Student: The target is an SSCRP protein from leotiomyceta, possibly just one domain of it, and the binder is a nanobody.

Target sequence: MKTFTITTSLALLVATISAAPSSKRQFDVSVTFNGADGASYFQAFPADDSVQPITNPLSVSSISSPGGGFCSFFGADGSETVVIGDETSIVAPPQVQVSGSCQTE

Starting design: QVQLVESGGGLVQAGGSLRLSCVVSGSIASSYIMGWYRQAPGKQRELVAAITSSGKAYYVDSVKGRFTISKDNAKKTVYLQMNSLKPEDTADYFCNLRQLLGDIIKVWGQGTQVTVSS

Co-folded model of the target and the binder:
């Protein structure tokens, strides 16, 4: 029986075990989409750079973030809006939003 | 197929300047966001600056007043002018293009190293 083969396999397993799991992104950015006359909605975006659809039909004139993230949003008429941190960015011209993504700042 | 190629990195003394370039090859839509990110050894990649297809620029606080993002549509190139460089700006700098309307495109370049010596 070849006992030294087990020792080689143990060394490789120790090397793979030392690869600790990476920390997970555990929060969503709760983004507020503001329209006319005080109309608004919010949508949570995971802070993992995943692309999320936006299906709310409200015409959006500004986008607010509570912070902790860097977010980008695309409108149906081609608007491109970036919100970094705890800020509000203008959507020009006002339009429906169709996709967005957030990542940690 | 869209590709991004960064250039302009190098070694520079603190207080110096560098200009990074990101050349886009392939077909892109009229609505996009391009950005520069950086990653220091052992750290997560972080945003530095972004520019929209309409030319609106955004910056993280740590680079405001020192870095300028710009683009040249005719050359399909995005630039990062980095002035008053500090040792903490040392990182690999990556160009990114995002197009999240219609067909989703997210593309990264291979990076260009910036080293700022004290």
């Amino acid at each position: 029986m070849k006992t030294f083969t087990i020792t080689t396999s143990l060394a490789l397993l120790v090397a793979t075990i030392s690869a600790a799991p990476s920390s997970k992104r555990q929060f969503d950015v709760s983004v507020t989409f503001n329209g006319a006359d005080g109309a608004s909605y919010f949508q949570a975006f995971p802070a993992d750079d995943s692309v999320q659809p936006i299906t709310n039909p409200l015409s959006v004139s500004s986008i607010s973030s509570p912070g902790g993230g860097f977010c980008s949003f695309f409108g149906a008429d081609g608007s491109e809006t970036v919100v970094i941190g705890d800020e509000t960015s203008i959507v020009a011209p006002p339009q429906v939003q169709v996709s967005g993504s957030c990542q940690t700042e | 197929q869209v590709q991004l190629v960064e250039s302009g990195g190098g070694l520079v003394q603190a207080g110096g300047s560098l200009r990074l370039s990101c050349v886009v090859s392939g077909s892109i839509a009229s609505s996009y966001i391009m950005g520069w990110y950086r990653q220091a050894p052992g750290k997560q990649r972080e945003l530095v600056a972004a520019i929209t297809s309409s030319g609106k620029a955004y910056y993280v606080d740590s680079v405001k007043g020192r870095f300028t993002i710009s683009k040249d549509n005719a050359k399909k190139t995005v630039y990062l002018q980095m002035n008053s460089l500090k040792p903490e700006d040392t990182a690999d700098y990556f160009c990114n293009l995002r197009q999240l309307l219609g067909d989703i495109i997210k593309v990264w370049g291979q990076g260009t190293q910036v080293t700022v010596s004290s």

How does this design sit on the target?

Tutor: All the structures and effects here are computed predictions, so real binding may differ. Numbering runs sequentially along each chain, without an antibody scheme.

The nanobody lies across the target's strands. Its Ile33, in CDR1, rests on target Phe74, Glu80 and Val82, while its Ser31 and Ser53 hydrogen-bond to Glu80. Framework Tyr37 and Leu47 cover target Phe70. In CDR3, Leu100 and Leu101 meet target Phe74, and Lys106 forms a salt bridge with target Asp49. This is our first reference, and each variant builds on the best design so far.

Student: Is the swap Y32H favourable or unfavourable for binding?

Tutor: Neither; it looks neutral in the prediction, so the reference stays. Tyrosine and histidine alike only graze target Phe74 and Glu80 from this CDR1 position.

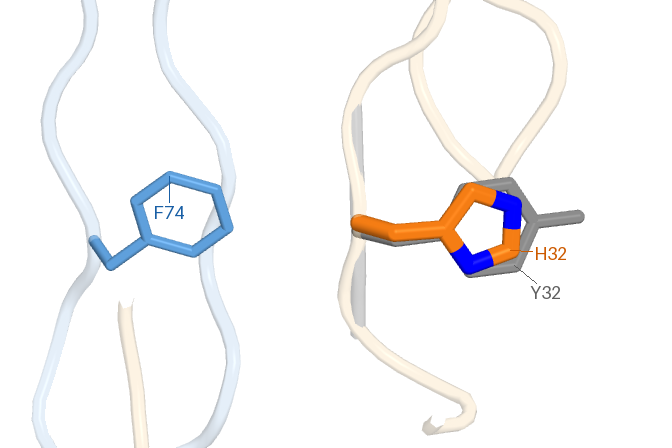
Y32H near target Phe74, with the old side chain gray, the new one orange and the target's residues blue. Dashes in these pictures mark polar contacts in a single prediction; the description keeps to bonds found in a majority of the models.

Student: Is the K106H variant a tighter or a looser binder than the reference?

Tutor: Looser, as modelled. Binder Lys106 pairs with target Asp49, hydrogen-bonds to its backbone and lies against Val51. Histidine, shorter and mostly uncharged, hardly reaches either residue, which probably explains the loss. The pose also shifts, and binder Leu100 loses its backbone hydrogen bond to target Ser99.

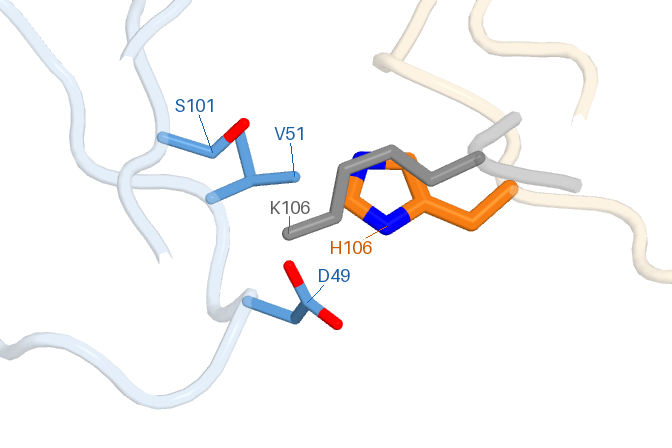
K106H beside target Asp49, Val51 and Ser101.

Student: What's the effect of I33V with R98H?

Tutor: Negative, and the predicted drop is large. Binder Ile33 sits on target Phe74, Glu80 and Val82, whereas Arg98 in CDR3 only skims the surface. The variant cannot be placed reliably, so its contacts are unknown and neither swap can be singled out.

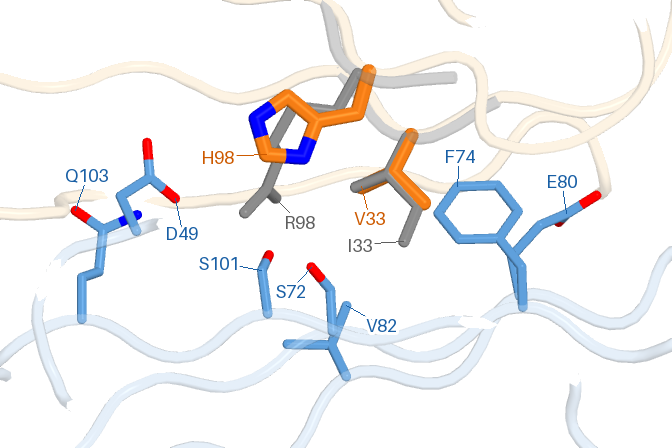
I33V and R98H laid onto the reference pose, near target Ser72, Phe74, Glu80 and Val82.

Student: Would Y32L make a stronger or a weaker candidate?

Tutor: Weaker, the prediction suggests. Binder Leu32 gains a backbone hydrogen bond to target Glu80, which tyrosine only brushes, but neighbouring Ser31 loses its bond to the backbone of target Gly78. That may be a poor trade for the loop.

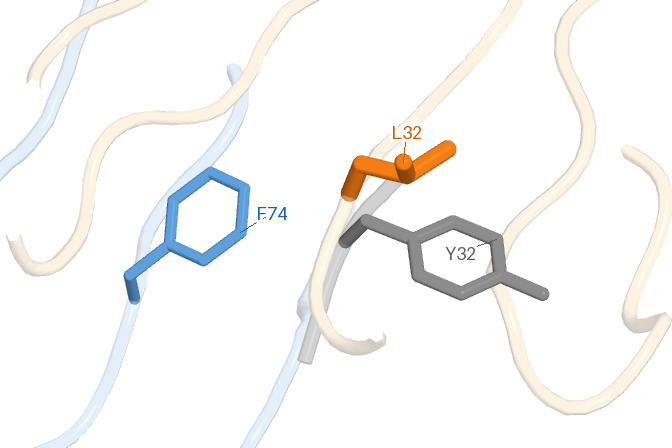
Y32L beside target Phe74.

Student: Should the Y58V variant bind worse than the reference?

Tutor: No, it is predicted to bind better, and it becomes the reference. In CDR2, Tyr58 touches target Val82, while valine reaches both Val82 and Ile84. Binder Ile33, Ala50 and Thr52 gain packing against target Ser72, Phe70 and Val82 respectively, although some contacts go, including binder Tyr37 on Phe70. The compact side chain plausibly lets the nanobody settle more snugly onto this hydrophobic patch.

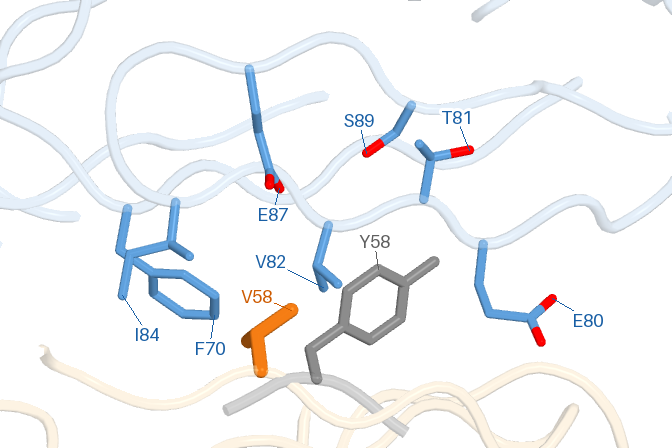
Y58V among target residues including Phe70, Val82 and Ile84.

Student: What's the likely effect of Y32N?

Tutor: A predicted loss in binding. Asparagine, like tyrosine, has little contact with target Phe74 and Glu80. Binder Ser54 loses its hydrogen bonds to target Glu80 while binder Ser31 gains one, so the cost may be indirect.

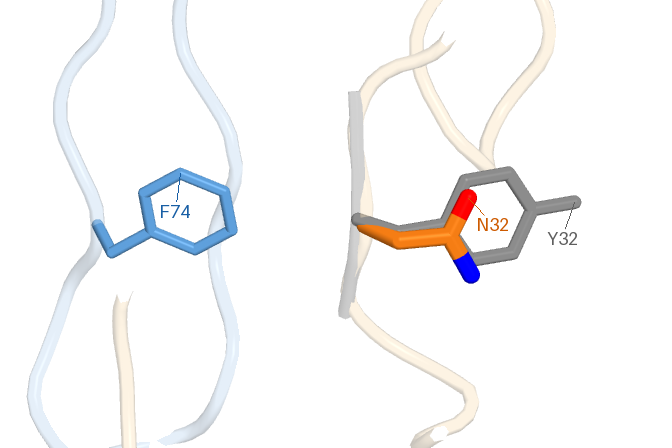
Y32N near target Phe74, with the old binder laid onto the new pose.

Student: Does T52D count as favourable or unfavourable?

Tutor: Strongly unfavourable, by the prediction. Thr52 in CDR2 lies against target Glu80 and Val82. Aspartate gives up the Val82 contact and puts a negative charge beside Glu80, which also loses its bonds to binder Ser54. Repulsion between the two acids is the likely cause.

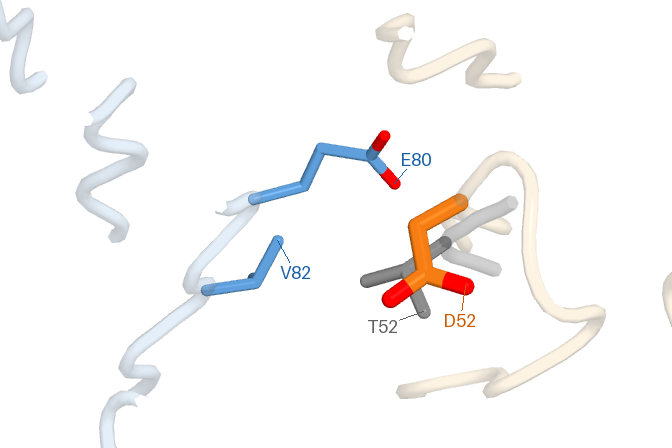
T52D beside target Glu80 and Val82.

Student: With S31T and I33T together, is binding tighter or looser?

Tutor: It is expected to be much looser. Binder residue 31 trades its hold on target Gly78 for contact with Phe74 and Glu80. Binder Thr33 hydrogen-bonds to Glu80 but lacks isoleucine's packing across target Ser72, Phe74, Glu80 and Val82. New polar bonds may not repay the lost hydrophobic cover, though the two swaps aren't separated.

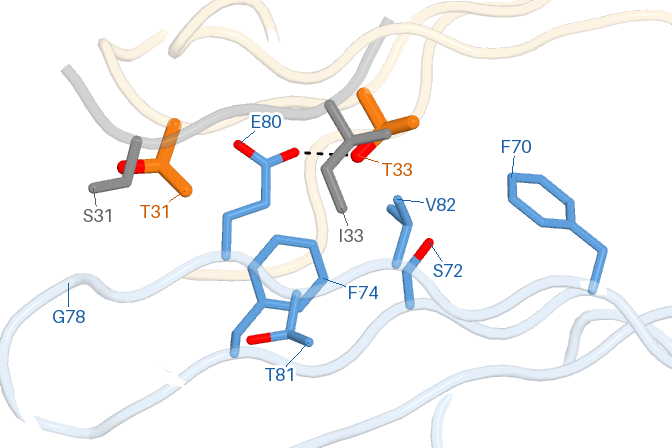
I33T and S31T near target Phe74, Gly78, Glu80 and Val82.

Student: Briefly, what do R98N and K106S do to binding?

Tutor: The computed effect is sharply negative. In this reference, binder Arg98 and Lys106 both form salt bridges with target Asp49, and Arg98 also bonds to target Ser101. Removing both positive charges plausibly releases that anchor, but the variant has no dependable pose to inspect.

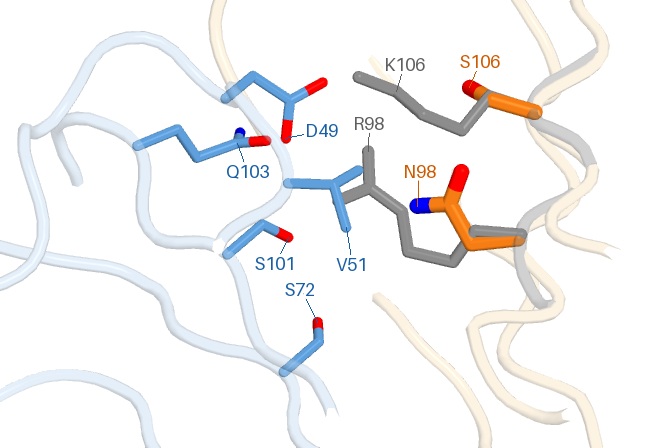
R98N and K106S laid onto the reference pose, near target Asp49, Val51 and Ser101.

Student: Would S31T, I33E and R98Y give a stronger or a weaker candidate?

Tutor: Far weaker, it seems from the prediction. The swaps replace the binder's partners for target Gly78, the Phe74 and Val82 patch, and Asp49, and no trustworthy pose emerges. A glutamate on hydrophobic surface near target Glu80 looks costly, but with three swaps that is only a suspicion.

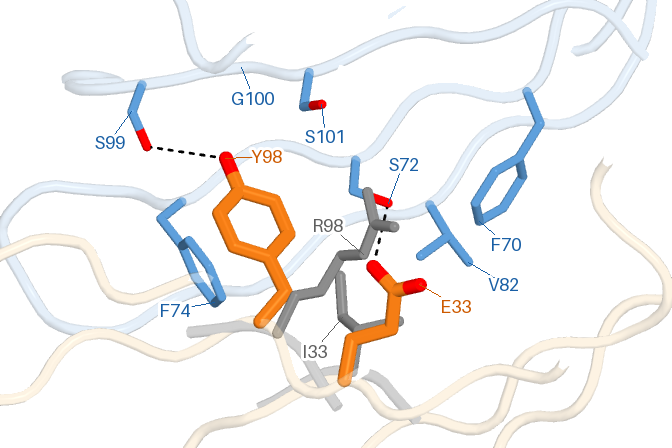
R98Y and I33E near target Ser72, Phe74, Val82 and Ser99.

Student: Should we expect worse binding from Y32N with L100G?

Tutor: No, we should expect better, and both swaps enter the reference. Binder Asn32 remains at the fringe. In CDR3, glycine gives up leucine's packing on target Val51 and Phe74 and its backbone bond to Ser99, but binder Leu101 takes over that bond and Ile104 reaches Phe74. Since Y32N alone does worse, the gain points to L100G, perhaps because glycine lets the loop rearrange.

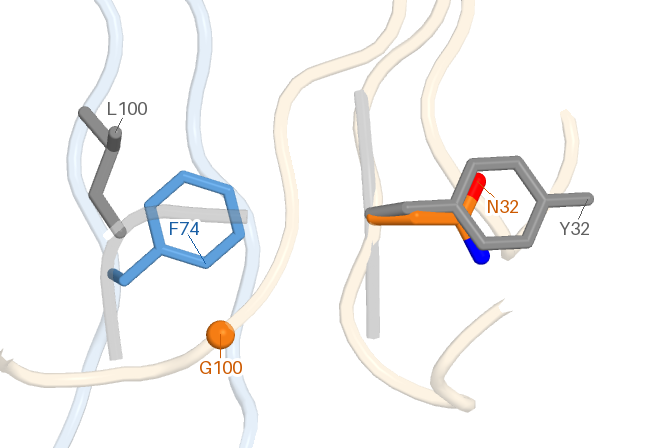
L100G and Y32N near target Phe74, with the old binder laid onto the new pose.

Student: What is S30R likely to do?

Tutor: No real change is predicted, so the reference keeps Ser30. Either side chain at this edge of CDR1 scarcely meets target Glu80, and the arginine forms no salt bridge.

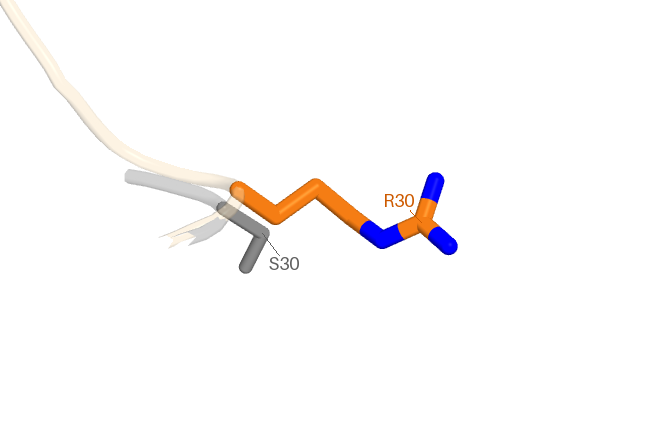
S30R, with no target residue close enough to be drawn.

Student: Are S31A and L101F together favourable or unfavourable?

Tutor: Unfavourable, as computed. Binder Ala31 still lies on target Phe74 and Glu80 and touches Gly78, but serine's hydrogen bond to the Gly78 backbone is gone. Binder Phe101 meets target Ala76 and lacks leucine's backbone bond to target Ser99. Either missing bond could matter.

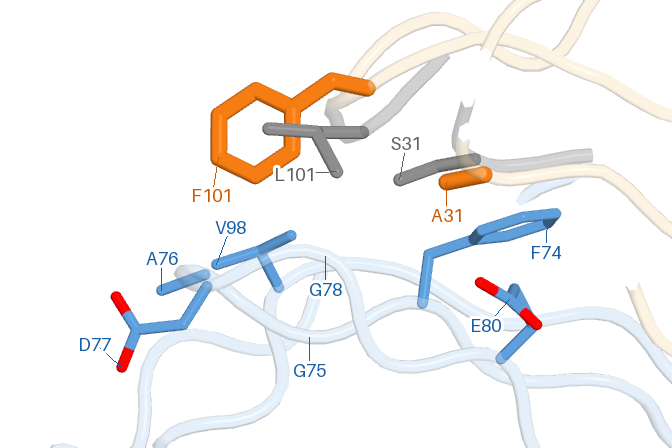
L101F and S31A near target Phe74, Ala76, Gly78 and Glu80.

Student: Is a variant with K56E, G100R and I104D tighter or looser?

Tutor: Neither; its predicted affinity roughly matches the reference, which stays. Binder Glu56 loses lysine's hydrogen bond to target Ser89, while binder Arg100 gains packing on target Phe74 and Val98. Binder Asp104 keeps target Val51, leaves Phe74 and bonds to Ser99, which binder Leu101 releases. The gains and losses may simply cancel.

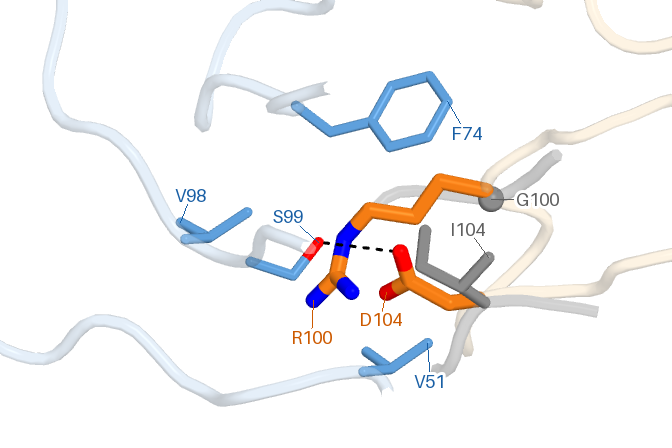
I104D and G100R beside target Val51, Phe74, Val98 and Ser99.

Student: What's the effect of V58Y with G100L?

Tutor: Negative, by a wide predicted margin. Binder Leu100 recovers its contacts with target Phe74 and Ser99, but Tyr58 misses target Ile84. Binder Ala50 and Thr52 also come away from target Phe70 and Val82. That suggests a poorer seat for CDR2, though this pair alone can't assign the blame.

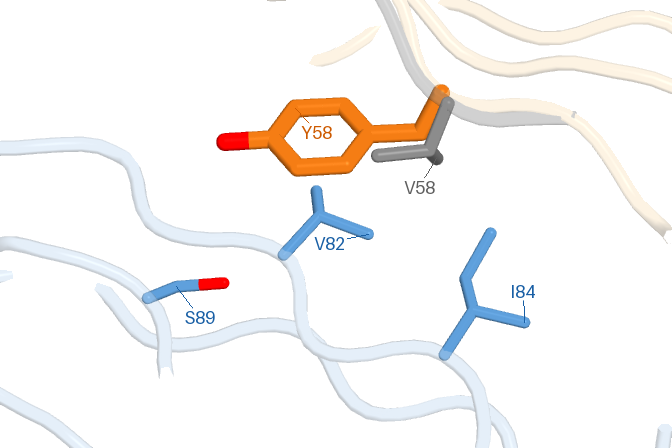
V58Y near target Val82, Ile84 and Ser89, with the old binder laid onto the new pose.

Student: Would V58Y alone be a stronger or a weaker candidate?

Tutor: Much weaker, according to the prediction. Here tyrosine touches target Val82 and Ile84 just as valine does, and only the contact of binder Thr52 with Val82 disappears. The contacts hardly explain so large a drop, but every comparison at binder position 58 favours valine over tyrosine.

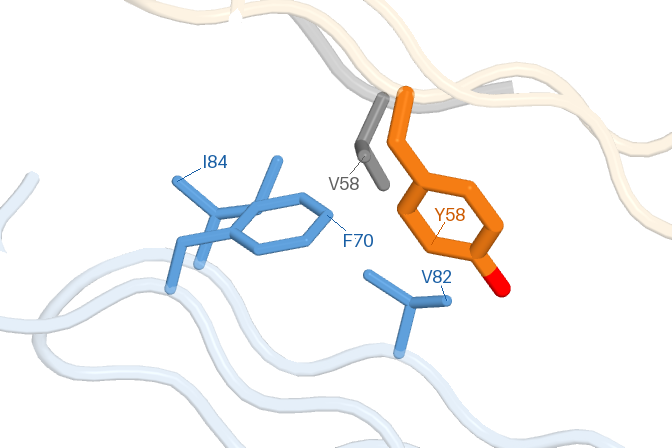
V58Y beside target Phe70, Val82 and Ile84.

Student: Should R98Y alone bind worse than the reference?

Tutor: No, it is modelled to bind better, and it becomes the reference. Binder Arg98 gives up its salt bridge with target Asp49. In exchange, tyrosine spreads over the target's Val51, Ser72, Phe74, Gly100 and Ser101, and hydrogen-bonds to the target's Ser99 and Gly100 backbone. Broad ring contact seems worth more here than the charge pair. The earlier triple containing R98Y shows how a useful swap can be hidden by its companions or its background.

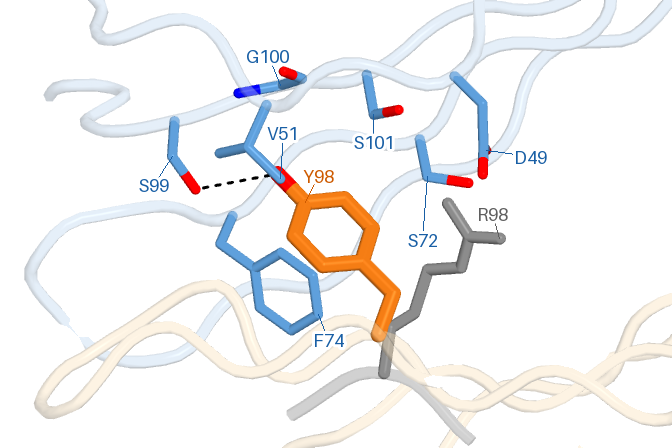
R98Y among target residues including Asp49, Val51, Phe74 and Ser99.

Student: What's the likely effect of S53T, S54P and Y98F?

Tutor: Likely a gain in predicted binding, and all three are carried forward. Binder Thr53 keeps serine's hydrogen bonds to target Glu80, and Pro54 stays at the margin. Binder Phe98 retains the ring's packing without tyrosine's hydrogen bonds, so those appear dispensable. Proline may stiffen CDR2, but no new contact explains the gain, and no single swap can claim it.

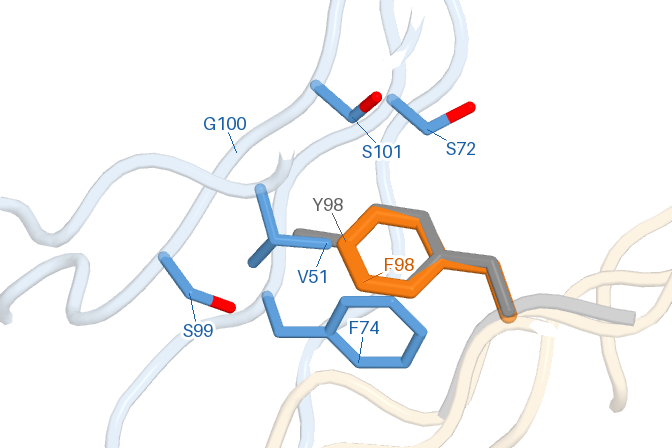
Y98F against target Val51, Ser72, Phe74 and Ser99 to Ser101.

Student: Is the combination of S31H, N32M and T52N favourable or unfavourable?

Tutor: Unfavourable in the prediction, so the reference stands. Binder His31 keeps the hydrogen bonds to target Gly78 and Glu80 and adds packing, while Met32 keeps a backbone bond to Glu80. Binder Asn52 bonds to the Glu80 backbone but loses threonine's contact with target Val82. That loss echoes T52D and may contribute, although it isn't isolated here.

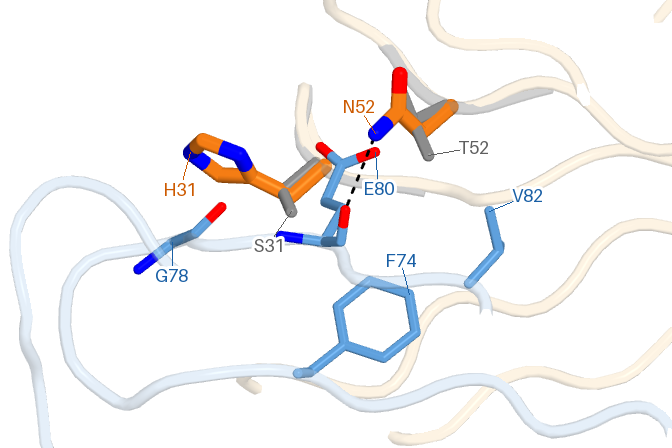
S31H and T52N near target Phe74, Gly78, Glu80 and Val82.

Student: Which design comes out best overall?

Tutor: The one carrying Y32N, S53T, S54P, Y58V, R98F and L100G. It is predicted to bind far better than the start, and its interface is modelled with confidence.

Final design: QVQLVESGGGLVQAGGSLRLSCVVSGSIASSNIMGWYRQAPGKQRELVAAITTPGKAVYVDSVKGRFTISKDNAKKTVYLQMNSLKPEDTADYFCNLFQGLGDIIKVWGQGTQVTVSS

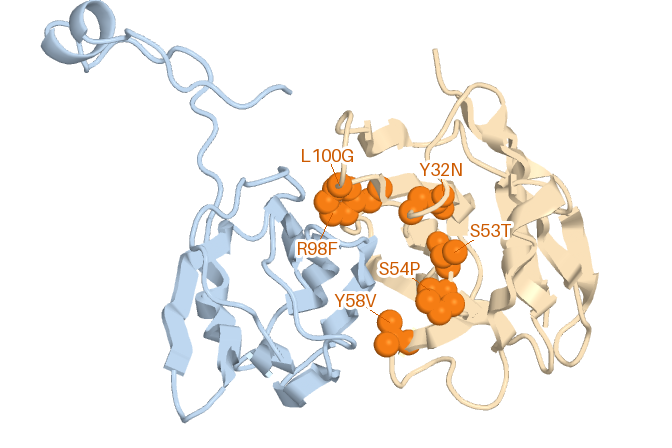
The whole final complex, with the target pale blue, the binder pale orange and the side chains that differ from the start as orange spheres.

Student: So what does this target want from a binder?

Tutor: The predictions favour well-fitted hydrophobic cover of its strands. That means a compact valine at binder position 58 over target Phe70, Val82 and Ile84, supported by binder Leu47 and Ala50. It also means isoleucine at binder 33 on target Phe74 and Val82, and an aromatic ring at binder 98 across target Val51, Ser72 and Phe74. At binder 100, glycine does better than leucine, though arginine is tolerated alongside other swaps.

Around that core, they favour polar anchors: small hydroxyl side chains at binder 31 and 53 bonding to target Glu80, binder Thr52 spanning Glu80 and Val82, and binder Lys106 paired with target Asp49.

They disfavour an acid beside target Glu80, tyrosine at binder 58 and histidine at binder 106. Every variant replacing binder Ile33 also fares much worse, though always with other swaps present. Binder position 30 accepts arginine, but position 32 is sensitive despite its sparse contacts, so a residue at the rim isn't automatically free to change.